Student: The target is an NAD(P)H-binding protein from Actinomycetota: MSRVIIFGGHGKVALLASPLLVANGHQVTAVIRNPDHVDEVAASGATPVVADVEKLDVEALTELVQGNDIVVWSAGAGGGNPARTRAVDQVAAIASMDAAVAAGIKRYVMVSYLVVRRGFDLGG

The starting binder is this nanobody: QVQLVESGGGLVQAGGSLRLSCAASGSSGPLNLMGWYRQAPGKQREVVATSLGEHNLYYADSVKGRFTISRDNDKNTVDLQMNNLKPEDTADYYCRALNFYGEDAHSRYWGQGTQVTVSS

This is the structural model for those sequences.
């Protein structure tokens, strides 16, 4: 059993992955920015957490991810304001990597439109 | 303005128990994360336990199995039950809260601290 936290918890990848992870005995926390999506995320078996991730610094992100074994970054895959979304998502993704390191989390997986899977060994 | 007020600290013998409580006032609703940090003399402040909502609990390795964090969202309180206390648990204990969403996103709060001294 692993604890997994997914940024972009209402995205297509997250909605497909969460029920599979939960069915395999993992605990999933799904970070979402729109509270209207809480019920759909909960129905997938993940625990929803509503957060304005782009407003959080590394310290707050560290506290958000604390206790998880794996961080999955799936935010920004599809939709929204393209120009603002790209710049803001890059800054937030980098901050989440720094948070994962600060929290001692060894596994970080980034979901990308051009590269579906890119895992990083953050060392230890 | 959110204010955090800790209580329950004091002097206790090794092997004893204490219960810390933290009350939040001035918040328009439940805080996303509440928890406890501690700082011993000459050391950096470190996380002890946090609660993110009802089910996402974290404990530092040094306190697992001995400490239990709990929340009451109706009273906006977070408690830390500390059992089997050891001299190395001696520290100032600080209540911590922060929000992740809305106009108060990124808002973070500390209490003034309560001293716990564990004598051998």
């Amino acid at each position: 059993m692993s604890r997994v936290i997914i940024f972009g918890g209402h995205g297509k990848v997250a909605l497909l992955a969460s029920p599979l992870l939960v069915a395999n005995g993992h605990q999933v926390t799904a970070v979402i920015r729109n509270p209207d999506h809480v019920d759909e995320v909960a129905a997938s078996g993940a625990t929803p957490v509503v957060a304005d991730v782009e407003k959080l610094d590394v310290e707050a992100l560290t506290e958000l991810v604390q206790g998880n074994d794996i961080v999955v970054w799936s935010a920004g895959a599809g939709g929204g304001n393209p120009a603002r979304t790209r710049a803001v998502d890059q800054v937030a993704a980098i901050a989440s990597m720094d948070a994962a390191v600060a929290a001692g989390i060894k596994r970080y997986v980034m979901v990308s439109y051009l590269v579906v899977r890119r895992g990083f060994d953050l060392g230890g | 303005q959110v204010q955090l007020v800790e209580s329950g600290g004091g002097l206790v013998q090794a092997g004893g128990s204490l219960r810390l409580s933290c009350a939040a006032s001035g918040s328009s609703g439940p805080l996303n994360l509440m928890g406890w940090y501690r700082q011993a003399p000459g050391k950096q402040r470190e996380v002890v336990a946090t609660s993110l909502g009802e089910h996402n609990l974290y404990y530092a390795d040094s306190v697992k199995g001995r400490f239990t964090i709990s929340r009451d969202n109706d009273k906006n309180t977070v408690d830390l039950q500390m059992n089997n206390l050891k001299p190395e648990d001696t520290a100032d204990y600080y209540c911590r809260a922060l929000n992740f969403y809305g106009e108060d996103a990124h808002s973070r709060y500390w209490g003034q601290g309560t001293q716990v001294t564990v004598s051998s």

How does it sit on the target?

Tutor: Every structure and effect on binding here comes from computation, not experiment. Numbering is sequential along each chain. In the binder's CDR3, Phe100 rests against target Ala51, Leu56 and Leu64, with Tyr101 alongside, while Arg96 and Arg108 form salt bridges with an acidic patch, target Asp57, Glu59 and Glu63. CDR1 Leu33 and framework Tyr37 also meet that Glu63. CDR2 reaches the target's strands at Arg3, Gln27 and Thr29.

Student: Do phenylalanines in place of binder Leu33 and Asn56, isoleucine in place of Leu57 and aspartate in place of Tyr58 weaken the predicted interaction?

Tutor: Yes, they greatly weaken it in the model. Originally, Leu33 touches target Glu63, Asn56 hydrogen-bonds to target Gln27 and Thr29, Leu57's backbone bonds to target Arg3, and Tyr58 lies against target Gln66 and Gly67. The mutant cannot be placed reliably, and no single mutation can be blamed.

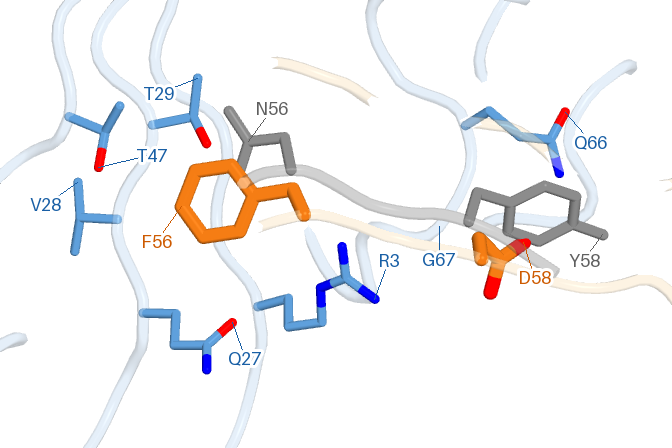
Phenylalanine in place of Asn56 and aspartate in place of Tyr58 near target Gln27, Thr29 and Gln66, with old side chains gray, new ones orange and target residues blue. Dashes in these pictures mark polar contacts in a single prediction; the discussion ignores those that don't recur across predictions.

Student: Does threonine in place of Gly102 bring stronger predicted binding than the starting design has?

Tutor: No, predicted binding roughly matches it. This CDR3 glycine's backbone hydrogen-bonds to target Asp52, whereas threonine makes no lasting contact. Other losses include binder Arg96's salt bridge to target Glu59, so the contacts don't explain the level result. The start remains our working design.

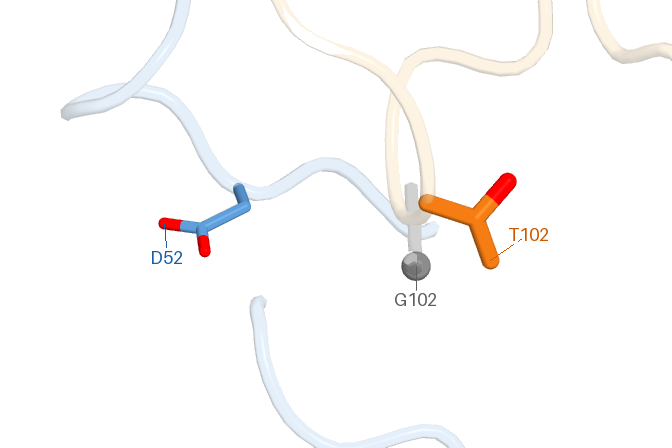
Threonine in place of Gly102, beside target Asp52.

Student: With valine in place of Leu57, serine in place of Phe100, arginine in place of Tyr101 and tyrosine in place of His106, does predicted binding go down?

Tutor: Yes, it is predicted to fall sharply, and no dependable pose emerges. The mutant gives up Phe100's hydrophobic ring, Tyr101's ring against target Pro35 and Val50, and the histidine that hydrogen-bonds to target Lys55 and Asp57. Lost CDR3 packing is a plausible cause, though the mutations aren't separated here.

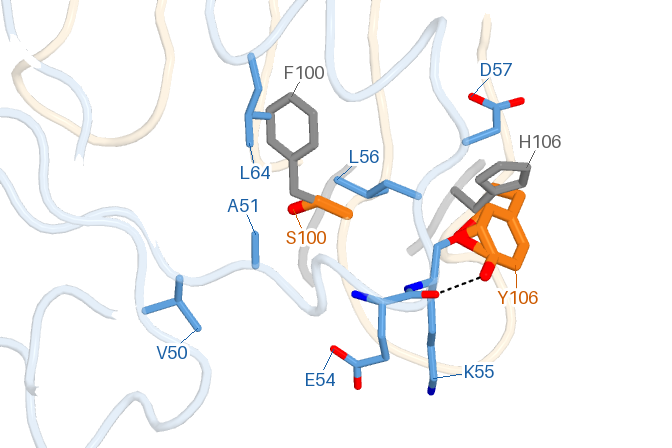
Serine in place of Phe100 and tyrosine in place of His106, near target Ala51, Leu56, Asp57 and Leu64.

Student: Does proline in place of Glu103 favour modelled binding or disfavour it?

Tutor: Neither, it seems from the prediction. Neither residue holds a contact with the target from this CDR3 position, and the working design keeps glutamate.

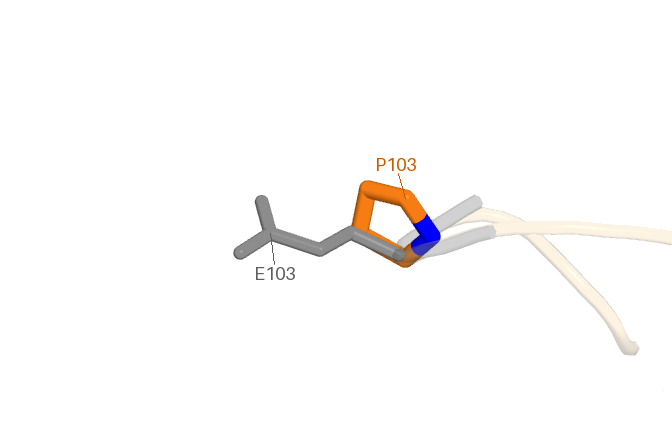
Proline in place of Glu103, with no target residue near enough to draw.

Student: Is predicted binding gained or reduced with tryptophan in place of Tyr101?

Tutor: Neither; it's about unchanged in the model. Tryptophan keeps tyrosine's packing against target Pro35, Val50 and Ala51, and trades contact with target Asp52 for a hydrogen bond to target Arg33's backbone. The exchange may simply balance out, and tyrosine stays.

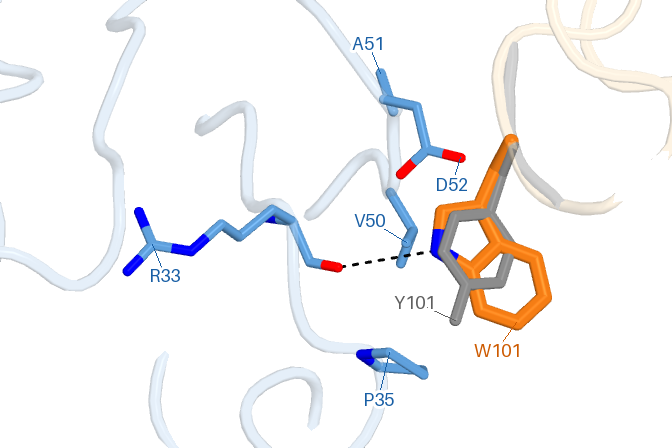
Tryptophan in place of Tyr101, among target Arg33, Pro35, Val50 and Asp52.

Student: Does proline in place of His55 weaken the modelled interaction?

Tutor: No, the interaction is predicted to tighten. In CDR2, histidine only grazes target Gln27. Proline nestles against target Gln27 and Thr47, and its backbone hydrogen-bonds to that glutamine. Binder Asn56 also gains packing against target Thr29, though binder Leu52 leaves target Val49. Proline restricts the backbone, which may hold the loop in a shape that suits these strands. This mutant becomes the working design.

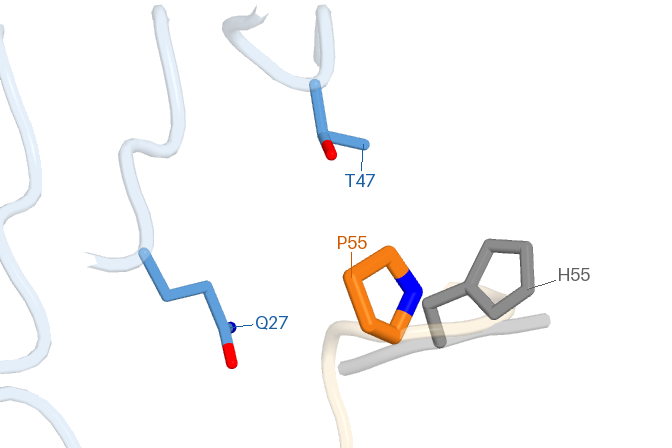
Proline in place of His55, beside target Gln27 and Thr47.

Student: Does proline in place of Leu98 bring stronger predicted binding than the working design has?

Tutor: No, predicted binding weakens. This CDR3 leucine covers Ala60 and Glu63 on a target helix, while proline reaches only Glu63. Binder Tyr37 loses its hydrogen bond to that glutamate and Pro55 loses its packing, despite new contacts elsewhere with target Gln66 and Val49. Proline is probably too short here and may distort the loop's base.

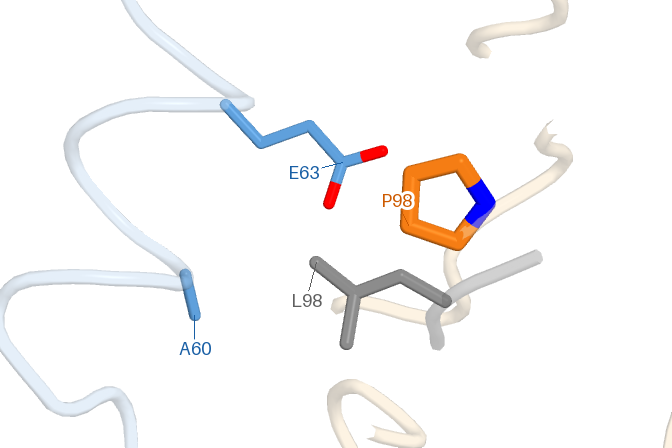
Proline in place of Leu98, facing target Ala60 and Glu63.

Student: With glycine in place of Pro55, does computed binding go down?

Tutor: Yes, it goes down in the prediction. Proline's contacts shrink to a faint touch on target Gln27, and binder Asn56 loses its hydrogen bond to that residue while gaining one to target Arg3. Both glycine and histidine trail proline, which suggests that its compact, rigid ring suits this position. Proline stays.

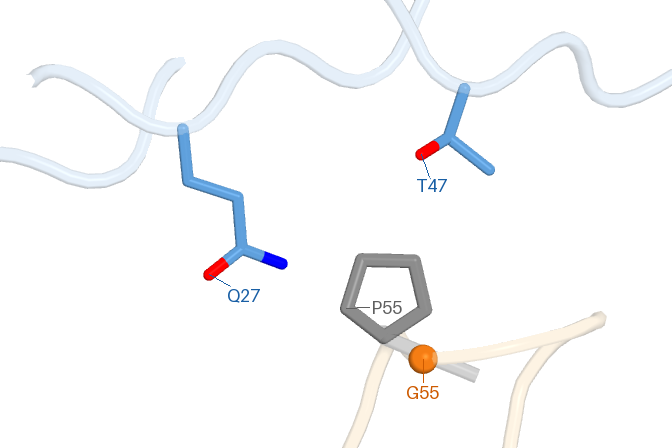
Glycine in place of Pro55, beside target Gln27 and Thr47.

Student: Take isoleucines in place of Leu52 and Leu98, arginine in place of Phe100 and leucine in place of Tyr101. Does that favour predicted binding or disfavour it?

Tutor: It strongly disfavours it in the model. Beforehand, Leu52 brushes target Leu64, Leu98 rests on the same helix, and the two aromatic rings meet target Ala51 and its surroundings. Afterwards, the binder's placement is too uncertain to describe. A charge at the hydrophobic Phe100 site is one suspect, but this mutant doesn't isolate it.

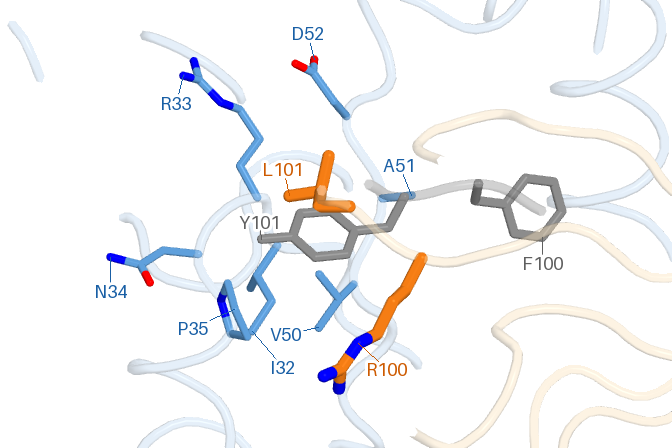
Leucine in place of Tyr101 and arginine in place of Phe100, near target Pro35, Val50, Ala51 and Asp52.

Student: Is modelled binding gained or reduced with aspartate in place of Tyr101?

Tutor: Neither; the prediction hardly moves. Aspartate touches only target Val50, giving up target Pro35, Ala51 and Asp52. Binder Gly102 loses its hydrogen bond, while His106 regains one to target Lys55's backbone. Tyrosine stays, but its ring seems to matter less than its contacts suggest.

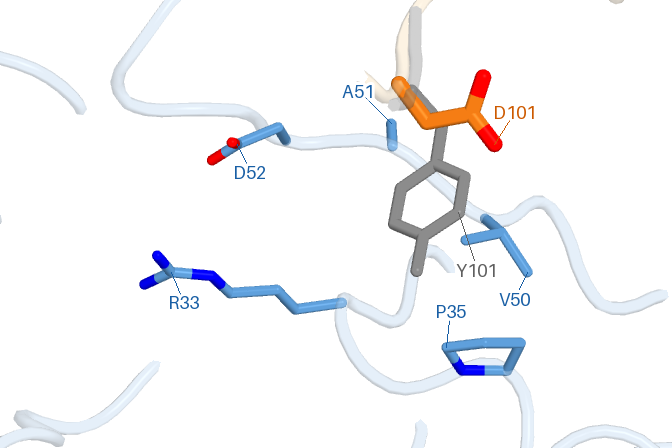
Aspartate in place of Tyr101, near target Pro35, Val50 and Asp52.

Student: Do serines in place of Asn32 and His106, histidine in place of Tyr58 and threonine in place of Gly102 weaken the predicted interaction?

Tutor: No, the modelled interaction is essentially unaffected. His58 lies against target Gln66 and Gly67 as tyrosine does. The serines give up Asn32's light touch on target Val50 and His106's contacts with target Leu56 and Asp57. Thr102 loses the bond to target Asp52 and just skims target Lys55. The contacts don't explain why these losses are tolerated, and none of the mutations is kept.

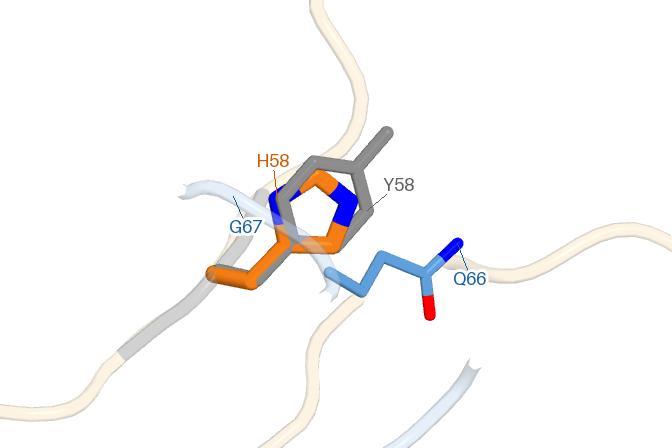
Histidine in place of Tyr58, beside target Gln66 and Gly67.

Student: Does glutamine in place of Asn32 bring stronger computed binding than the working design has?

Tutor: Yes, stronger binding is predicted. In CDR1, asparagine scarcely reaches target Val50, whereas glutamine hydrogen-bonds to its backbone. The extra methylene probably supplies reach that asparagine and serine lack. Elsewhere, binder His106 regains its bond to target Lys55, while Pro55 loses its hydrogen bond and its contact with target Thr47. Gln32 joins the working design.

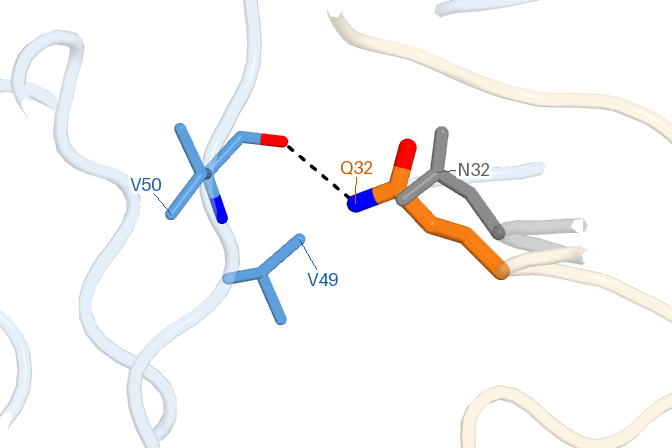
Glutamine in place of Asn32, beside target Val49 and Val50.

Student: With proline in place of Glu103 in this new working design, does predicted binding go down?

Tutor: No, it stays about level in the model. Again neither residue steadily engages the target, so the position appears tolerant. Glutamate remains.

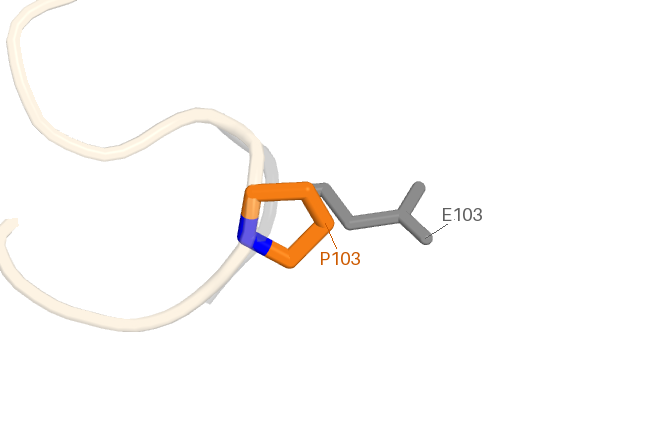
Proline in place of Glu103, with no target residue within drawing range.

Student: Does glutamate in place of Arg108 favour computed binding or disfavour it?

Tutor: Neither, the prediction suggests. This CDR3 arginine forms salt bridges with target Asp57 and Glu59. Glutamate loses them and puts a negative charge near that Glu59, which also loses its bridge to binder Arg96. Chemistry would suggest a penalty, so the contacts don't account for the result. Arginine stays.

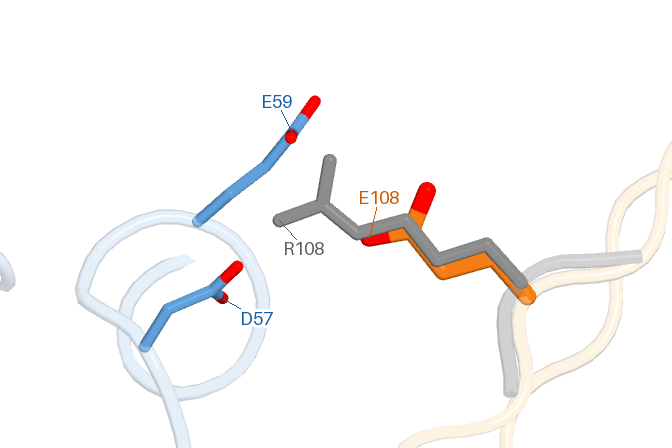
Glutamate in place of Arg108, near target Asp57 and Glu59.

Student: Is predicted binding gained or reduced with arginine in place of Phe100 alone?

Tutor: Greatly reduced, according to the model. Phenylalanine fits against target Ala51, Leu56 and Leu64, with a backbone-to-backbone hydrogen bond to target Asp52. With arginine, no trustworthy pose is found, probably because a charged group suits that nonpolar patch poorly. This could also account for the earlier combination containing Arg100.

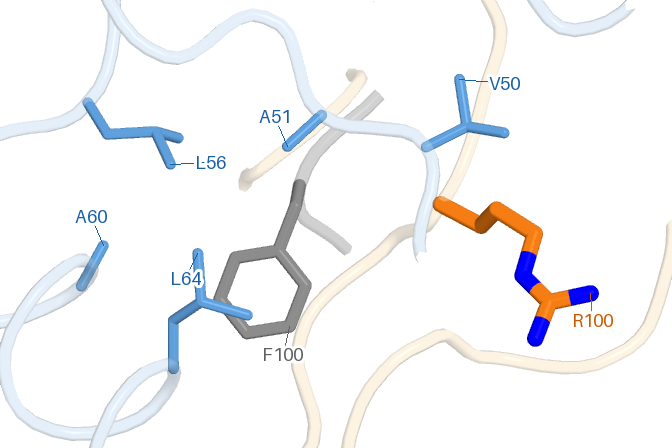
Arginine in place of Phe100, overlaid on the earlier design's pose, near target Ala51, Leu56, Ala60 and Leu64.

Student: Do threonine in place of Leu57, isoleucine in place of Leu98, asparagine in place of His106 and lysine in place of Arg108 weaken the predicted interaction?

Tutor: No, the modelled interaction tightens. Thr57 keeps the backbone bond to target Arg3, and Ile98 still covers target Ala60 and Glu63. Asn106 stays against target Leu56 but exchanges histidine's contacts with target Lys55 for hydrogen bonds to target Asp57's backbone and side chain. Lys108 keeps the salt bridge to that aspartate, still touches target Glu59 without bridging to it, and reaches target Ala60. Binder Leu52, Phe100 and Ala105 also gain packing. A closer CDR3 fit may be responsible, but no single mutation can be credited. All four are kept.

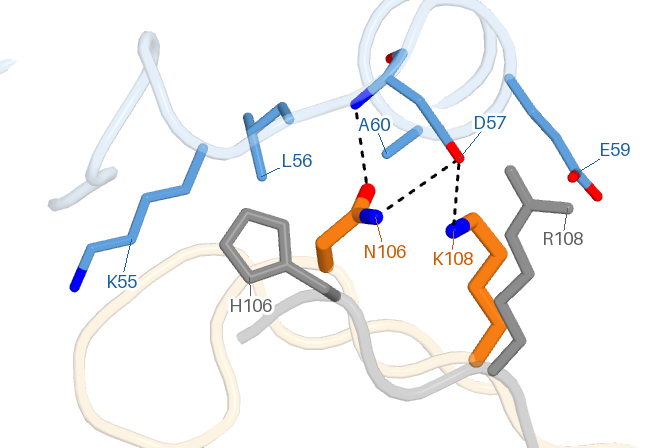
Asparagine in place of His106 and lysine in place of Arg108, near target Lys55, Leu56, Asp57, Glu59 and Ala60.

Student: Which design is best overall?

Tutor: The one carrying Gln32, Pro55, Thr57, Ile98, Asn106 and Lys108. Its interface is confidently modelled, and its predicted binding is far better than the start's. Its sequence is: QVQLVESGGGLVQAGGSLRLSCAASGSSGPLQLMGWYRQAPGKQREVVATSLGEPNTYYADSVKGRFTISRDNDKNTVDLQMNNLKPEDTADYYCRAINFYGEDANSKYWGQGTQVTVSS

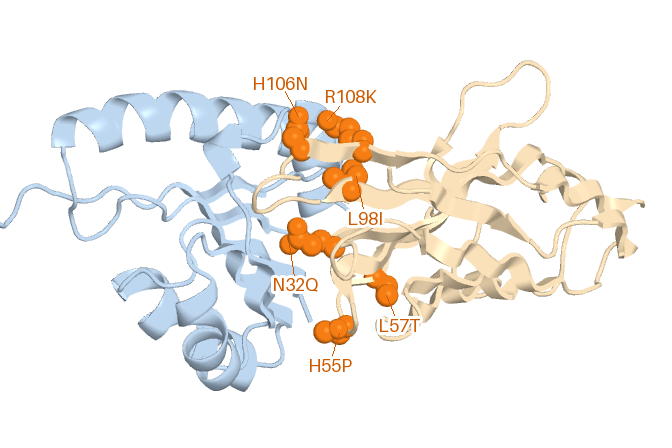
The whole final complex, with the target pale blue, the binder pale orange and side chains that differ from the start as orange spheres.

Student: What does this target want from a binder?

Tutor: The predictions favour a hydrophobic ring at binder position 100, against target Ala51, Leu56 and Leu64. They also favour a rigid proline at 55 beside target Gln27, a glutamine at 32 long enough to reach target Val50's backbone, and a branched hydrophobic side chain at 98 against the target helix. Asn106 and Lys108 offer polar partners for target Asp57, though their benefit is seen only together with Thr57 and Ile98. Binder positions 101, 102, 103 and 108 tolerate the replacements tried, even where contacts disappear. The predictions argue against arginine at 100, proline at 98, glycine at 55, and combining phenylalanines at 33 and 56 with isoleucine at 57 and aspartate at 58.